# Editing a minibinder for an AA1-like domain-containing protein

The target is an AA1-like domain-containing protein from Sordariales.

Target sequence: MKTTSLFLTAGLLATSLATPLTPRADDKKIVAQEFDVSSFTAGCVPHGTQCSISFDVATNQMPFQTHCTFTGAPLGSSSLPDVGFAAGTCADKTINWSFRAVANGDAKPFAYEFALVDSEQSLAASKFFIAQAFPLVNAGSSYYQTFTGEGRFVVHGQE

Starting binder: MKLLKKSKKLKIEEIVELIQQMNKEVFELEKIDPDLAKKMYKNAKKTIKKLLKLSDISVSDLKSEMDKKDIYLEDFEEE

All structures and binding effects here are computed rather than measured, and may be mistaken.

## L3N

Problem: Binder loop residue Leu3 has no steady target contact. Claim: L3N is predicted to bind better than the current lead, the starting design. Agree or disagree?

Solution: Disagree; predicted binding is about equal. Asn3 also finds no lasting partner, which probably explains why. The lead stays.

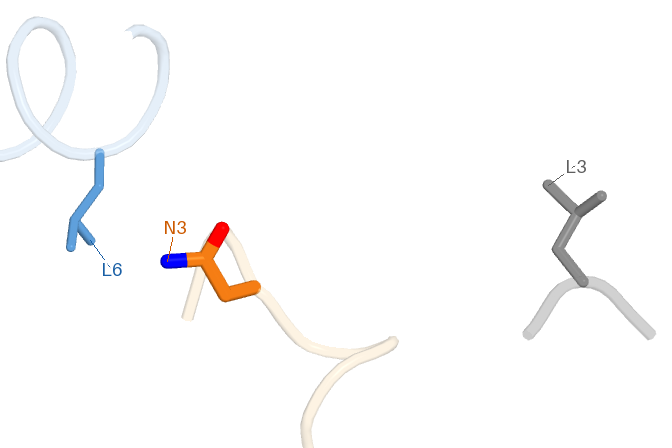
L3N near target Leu6, with the old binder laid onto the new pose (old side chain gray, new orange, target residues blue). These views use one predicted model apiece and draw its polar contacts as dashes; the description keeps to bonds found in a majority of the models.

## Q21Y

Problem: Gln21, in the binder's first helix, rests against target Arg100 and Val102. If we introduce Q21Y, should we expect improvement?

Solution: No, expect a large decline. The variant cannot be placed reliably on the target and is dropped. An aromatic ring may be too bulky here.

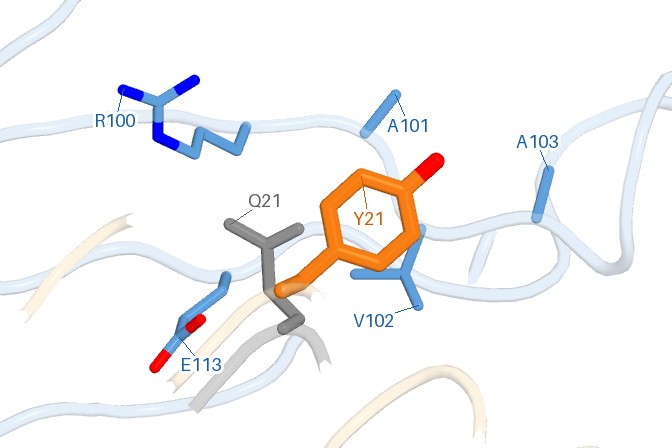
Q21Y with target Arg100, Val102 and Glu113.

## K39E

Problem: Lys39, in the binder's second helix, touches target Ser122 and hydrogen-bonds to its backbone. How does predicted binding shift, if at all, with K39E?

Solution: It shifts sharply downward, leaving no trustworthy pose, and the lead stays. Glutamate reverses the charge and cannot donate a hydrogen bond, either of which could matter.

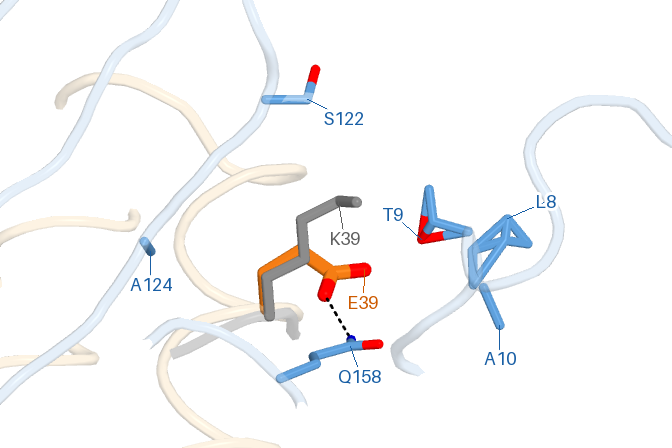
K39E with target Ser122, Ala124 and Gln158.

## M40T

Problem: Binder Met40, in the second helix, lies against target Ala124 and Ala125. Claim: M40T is predicted to bind better than the current lead. Agree or disagree?

Solution: Disagree; predicted binding is far worse, with no dependable pose, so Met40 stays. Short, branched threonine probably cannot fill methionine's space, and it suits helices less well.

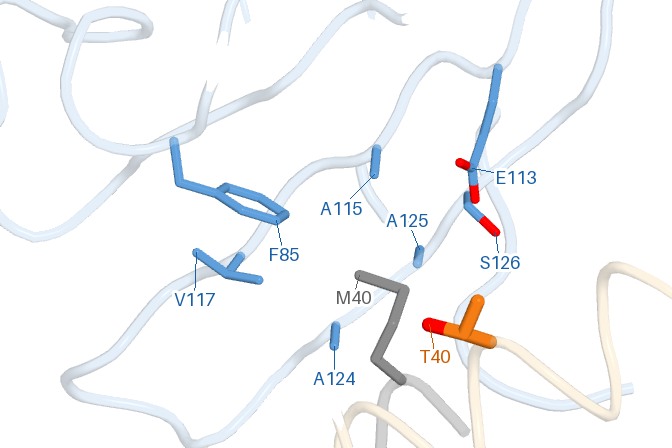
M40T with target Ala115, Ala124 and Ala125.

## E17A

Problem: Binder Glu17, in the first helix, touches target Ala103, Asn104 and Phe110. Should we expect E17A to improve the binder?

Solution: Yes, improvement is expected, and this variant becomes the current lead. Ala17 keeps only the Phe110 contact. A small, helix-friendly residue may suit this largely nonpolar patch better than a charged one.

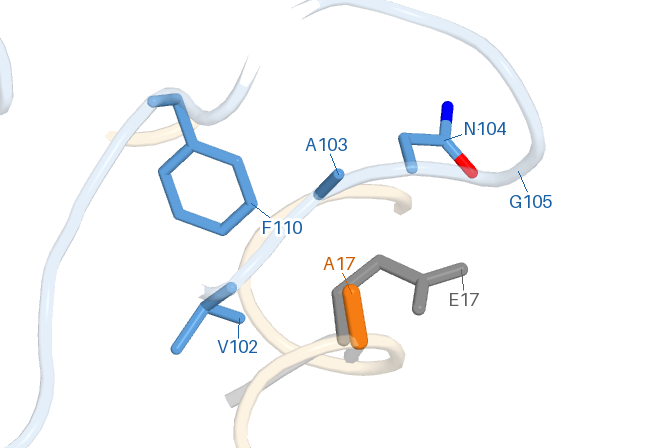
E17A with target Ala103, Asn104 and Phe110.

## L3N + K5D + K8E + E25N

Problem: In the current lead, loop residues Leu3, Lys5 and Lys8 lack steady target contacts. Binder Glu25, in the first helix, touches target Phe85, hydrogen-bonds to Ser98 and forms a salt bridge with Arg100, but sits near the like-charged Glu113. How does predicted binding shift with L3N + K5D + K8E + E25N?

Solution: It shifts upward, and all four edits carry forward. In an altered pose, binder Asn25 keeps the Phe85 contact and hydrogen-bonds to target Ser98, Arg100 and Glu113, plausibly replacing repulsion with attraction.

In the binder's loop, Asn3 hydrogen-bonds to target Lys127, Leu4 pairs its backbone with target Phe128, and Glu8 touches target Ile130, while Asp5 stays free. No single edit can take the credit.

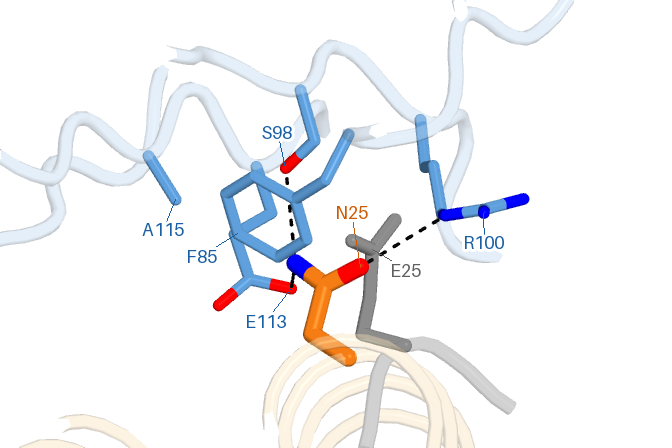
E25N with target Phe85, Ser98, Arg100 and Glu113.

## K24I

Problem: Binder Lys24, in the first helix, makes no lasting target contact. Claim: K24I is predicted to beat the current lead. Agree or disagree?

Solution: Disagree; the prediction is about equal, and the lead stays. Ile24 reaches target Arg100, but the pose moves and binder Tyr72 and Glu74 leave target Leu8, perhaps cancelling any gain.

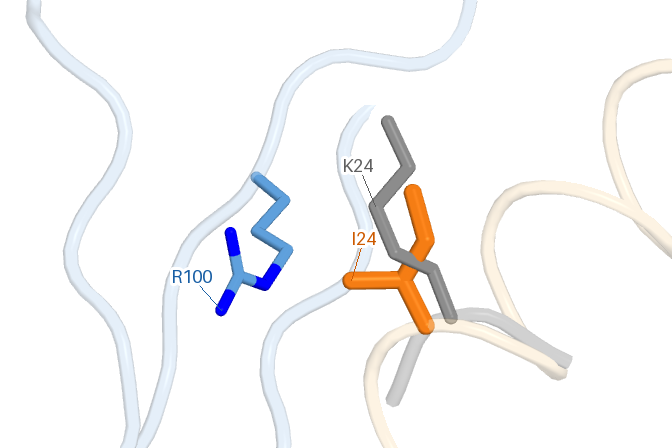
K24I with target Arg100.

## Q21W + E28S + E30H + N43Q

Problem: Binder Gln21 touches target Arg100 and Val102 and now hydrogen-bonds to Glu113. Further along that helix, Glu28 forms a salt bridge with target Arg100, touches Gly84 and Phe85 and bonds to the latter's backbone, while binder Glu30 is free. Second-helix Asn43 bonds to the backbone of target Ala124 and touches Gln158. Should we expect Q21W + E28S + E30H + N43Q to help?

Solution: No, expect a steep decline, with no credible pose. The lead stays. Trp21 is a suspect given the Q21Y result, as is removing Glu28's salt bridge, but the effects cannot be separated.

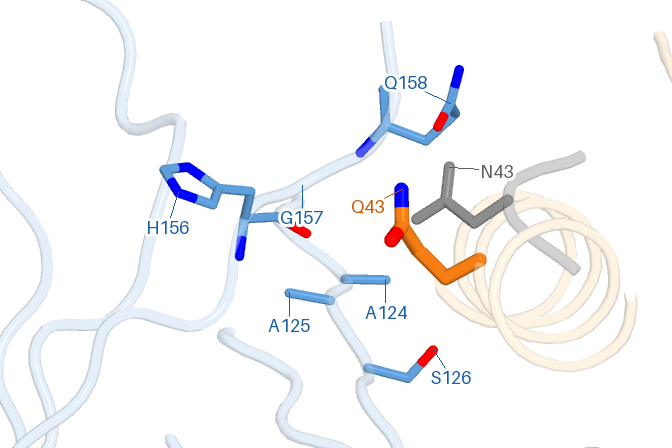
N43Q with target Ala124, Ser126 and Gln158.

## Q21V + Y72K

Problem: Binder Gln21 meets target Arg100, Val102 and Glu113, and binder loop residue Tyr72 touches target Leu8. How does predicted binding shift with Q21V + Y72K?

Solution: It doesn't shift appreciably, so the lead stays. In a changed pose, Val21 touches the same residues without the Glu113 hydrogen bond, and Lys72 has no steady partner. Size may matter more than hydrogen bonding at position 21.

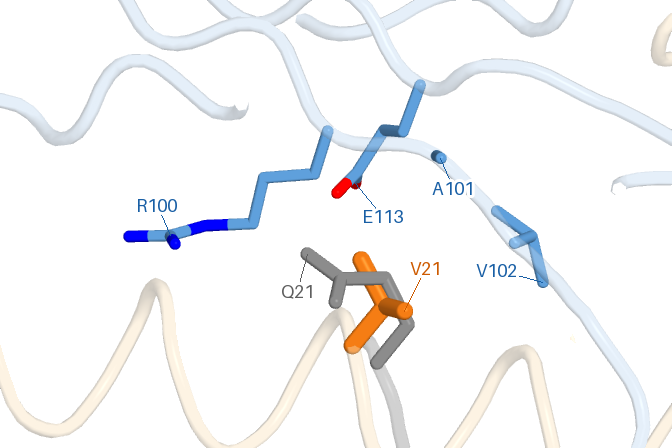
Q21V with target Arg100, Val102 and Glu113.

## E13A

Problem: Binder Glu13, in the first helix, lies against target Asn104. Claim: E13A is predicted to bind better than the current lead. Agree or disagree?

Solution: Disagree; predicted binding is worse, and Glu13 stays. Alanine only grazes Asn104, the pose moves, and binder Asn3 and Leu4 lose their hydrogen bonds to target Lys127 and Phe128. The longer side chain may help hold the binder in position.

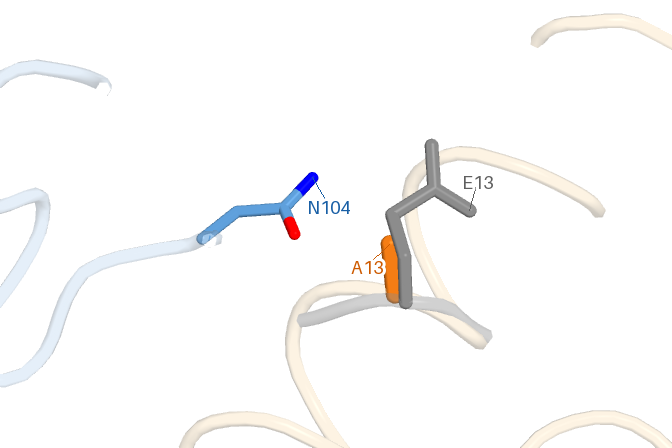
E13A with target Asn104, the old binder laid onto the new pose.

## N43A

Problem: Binder Asn43 hydrogen-bonds to the backbone of target Ala124 and touches Gln158. If we introduce N43A, should we expect improvement?

Solution: No, expect no meaningful change; the lead stays. Ala43 has no steady contact, but as the pose adjusts, binder Lys42 reaches target Gln158, and binder Met40 trades target Phe85 for Ala115 and Ala125. These contacts may compensate.

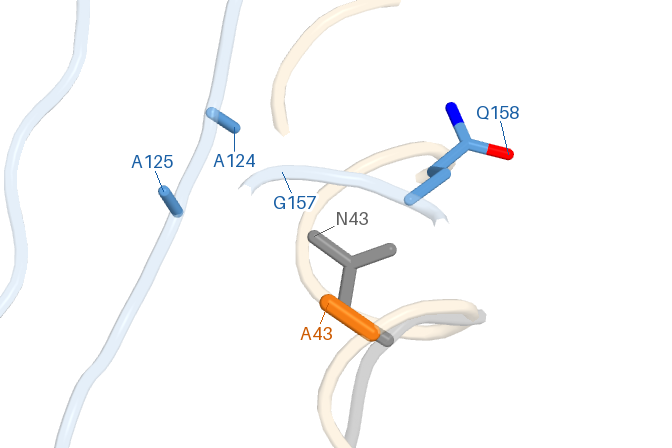
N43A with target Ala124 and Gln158.

## N43H

Problem: Binder Asn43 still meets target Ala124 and Gln158. How does predicted binding shift with N43H?

Solution: It shifts upward, making this the current lead. His43 rests on target Ala125 and Ser126 and hydrogen-bonds to both the backbone and side chain of Ser126. Its flat, polar ring probably combines packing and bonding against this strand better than asparagine does.

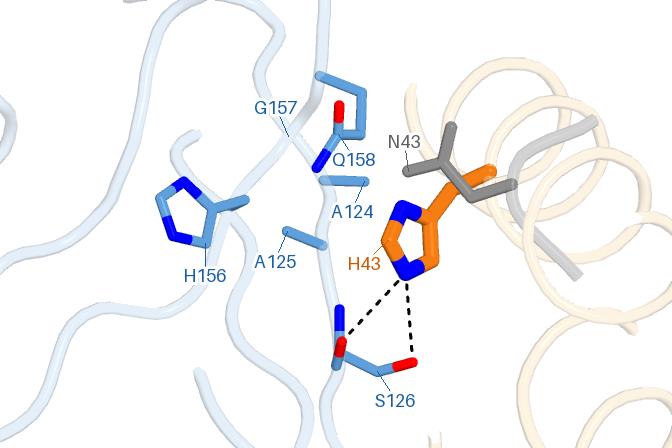
N43H with target Ala124, Ala125 and Ser126.

## I32M + L51F

Problem: Binder Ile32, in the first helix, only brushes target Phe85, and second-helix Leu51 has no steady target contact. Claim: I32M + L51F is predicted to beat the current lead. Agree or disagree?

Solution: Agree; predicted binding is better, and both edits carry forward. Met32 settles against target Phe85, and binder Phe51 against target Phe128. Longer or larger nonpolar side chains likely cover these rings better, though each edit's share is unknown.

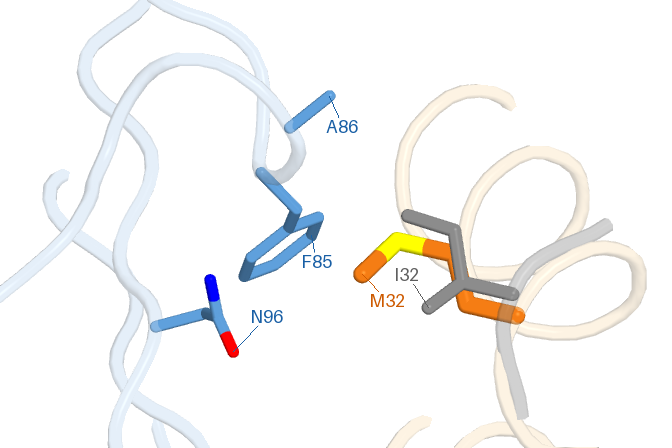
I32M with target Phe85, Ala86 and Asn96.

## E14Q + K24I

Problem: Binder Glu14, in the first helix, touches target Phe110, while binder Lys24 is free. Should we expect E14Q + K24I to improve the binder?

Solution: No, expect a decline; the lead stays. Gln14 keeps the Phe110 contact and Ile24 reaches target Arg100, but the pose moves, and binder Lys2 and Asn3 lose hydrogen bonds to target Ile130 and Lys127. K24I was neutral in an earlier lead, which casts suspicion on E14Q without isolating it.

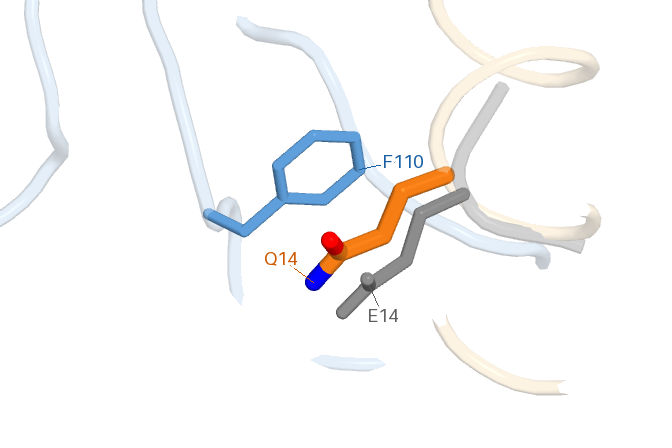
E14Q with target Phe110, the old binder laid onto the new pose.

## S7K + E14Y + M22P + K39F

Problem: Binder loop residue Ser7 skims target Ile130. The binder's helical residues Glu14 and Met22 touch target Phe110 and Phe128 respectively, and its Lys39 bonds to the backbone of target Ser122. How does predicted binding shift with S7K + E14Y + M22P + K39F?

Solution: It falls sharply, and the lead stays. Tyr14 touches target Asn104 and Phe110, but Lys7 and Pro22 have no steady contacts, and Phe39 meets target Ser122 without hydrogen bonding. The binder's Lys2 and Asn3 lose their bonds as the pose moves. Proline may distort the first helix, though any of these edits could contribute.

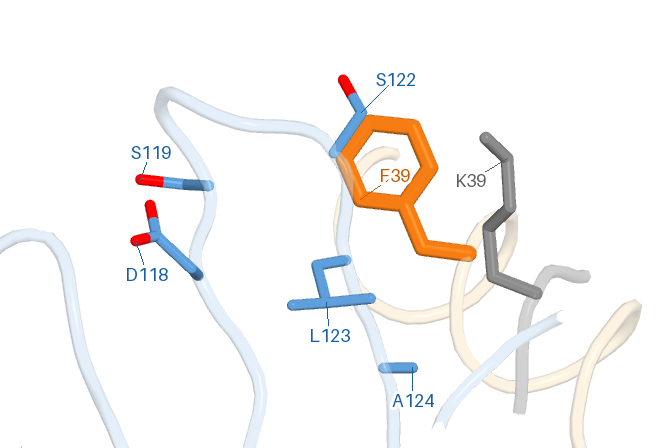
K39F with target Ser122, Leu123 and Ala124.

## N3W + E14M + D33L + F51W

Problem: Binder Asn3 hydrogen-bonds to target Lys127, and binder loop residue Asp33 grazes target Ser119. The binder's Glu14 and Phe51 touch target Phe110 and Phe128 respectively. Claim: N3W + E14M + D33L + F51W is predicted to beat the current lead. Agree or disagree?

Solution: Disagree; predicted binding is worse, and the lead stays. Met14 and Trp51 keep the old partners, Leu33 makes only glancing contacts, and Trp3 has no steady one. The pose moves, and binder Lys2 and Leu4 lose their backbone pairing with the target. That loss may explain the decline, but its cause is not isolated.

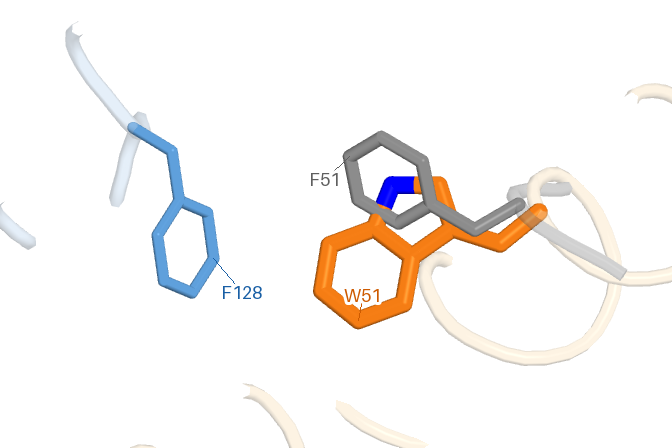
F51W with target Phe128, the old binder laid onto the new pose.

## The overall best design

Final sequence: MKNLDKSEKLKIEEIVALIQQMNKNVFELEKMDPDLAKKMYKHAKKTIKKFLKLSDISVSDLKSEMDKKDIYLEDFEEE

This design carries L3N + K5D + K8E + E17A + E25N + I32M + N43H + L51F. It is predicted to bind far better than the start, with a confidently modelled interface.

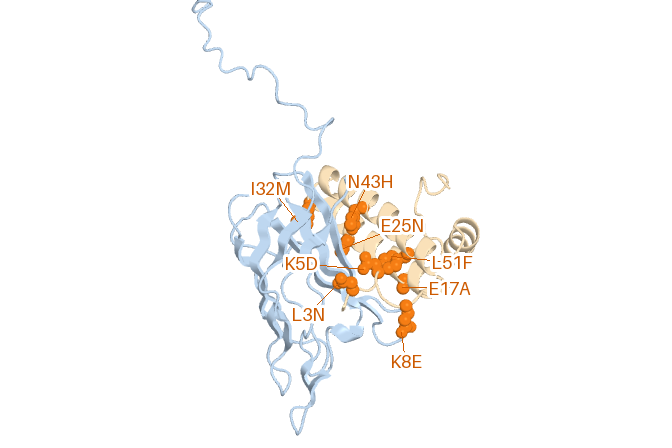
The final complex, with the target pale blue, the binder pale orange and the changed side chains as orange spheres.

## What this target wants from a binder

The predictions favor nonpolar cover for the target's aromatic rings: binder Leu18, Met22 and Phe51 on Phe128, Leu29 and Met32 on Phe85, and Leu18 and a small Ala17 on Phe110. The binder's long Met40 suits target Ala124 and Ala125, and its Leu36 covers target Val117.

They also favor matched polar groups: a neutral binder Asn25 among target Ser98, Arg100 and Glu113, Glu28 opposite target Arg100, Lys39 at target Ser122, and His43 at target Ser126. Binder residues 2 to 4 are best kept bonded to target Lys127, Phe128 and Ile130, since losing bonds there repeatedly accompanies weaker predicted binding.

The predictions argue against an aromatic ring at binder position 21, glutamate at 39, threonine at 40 and alanine at 13. Replacing Glu14 or putting proline in the first helix also looks risky, though both are tested only alongside other edits.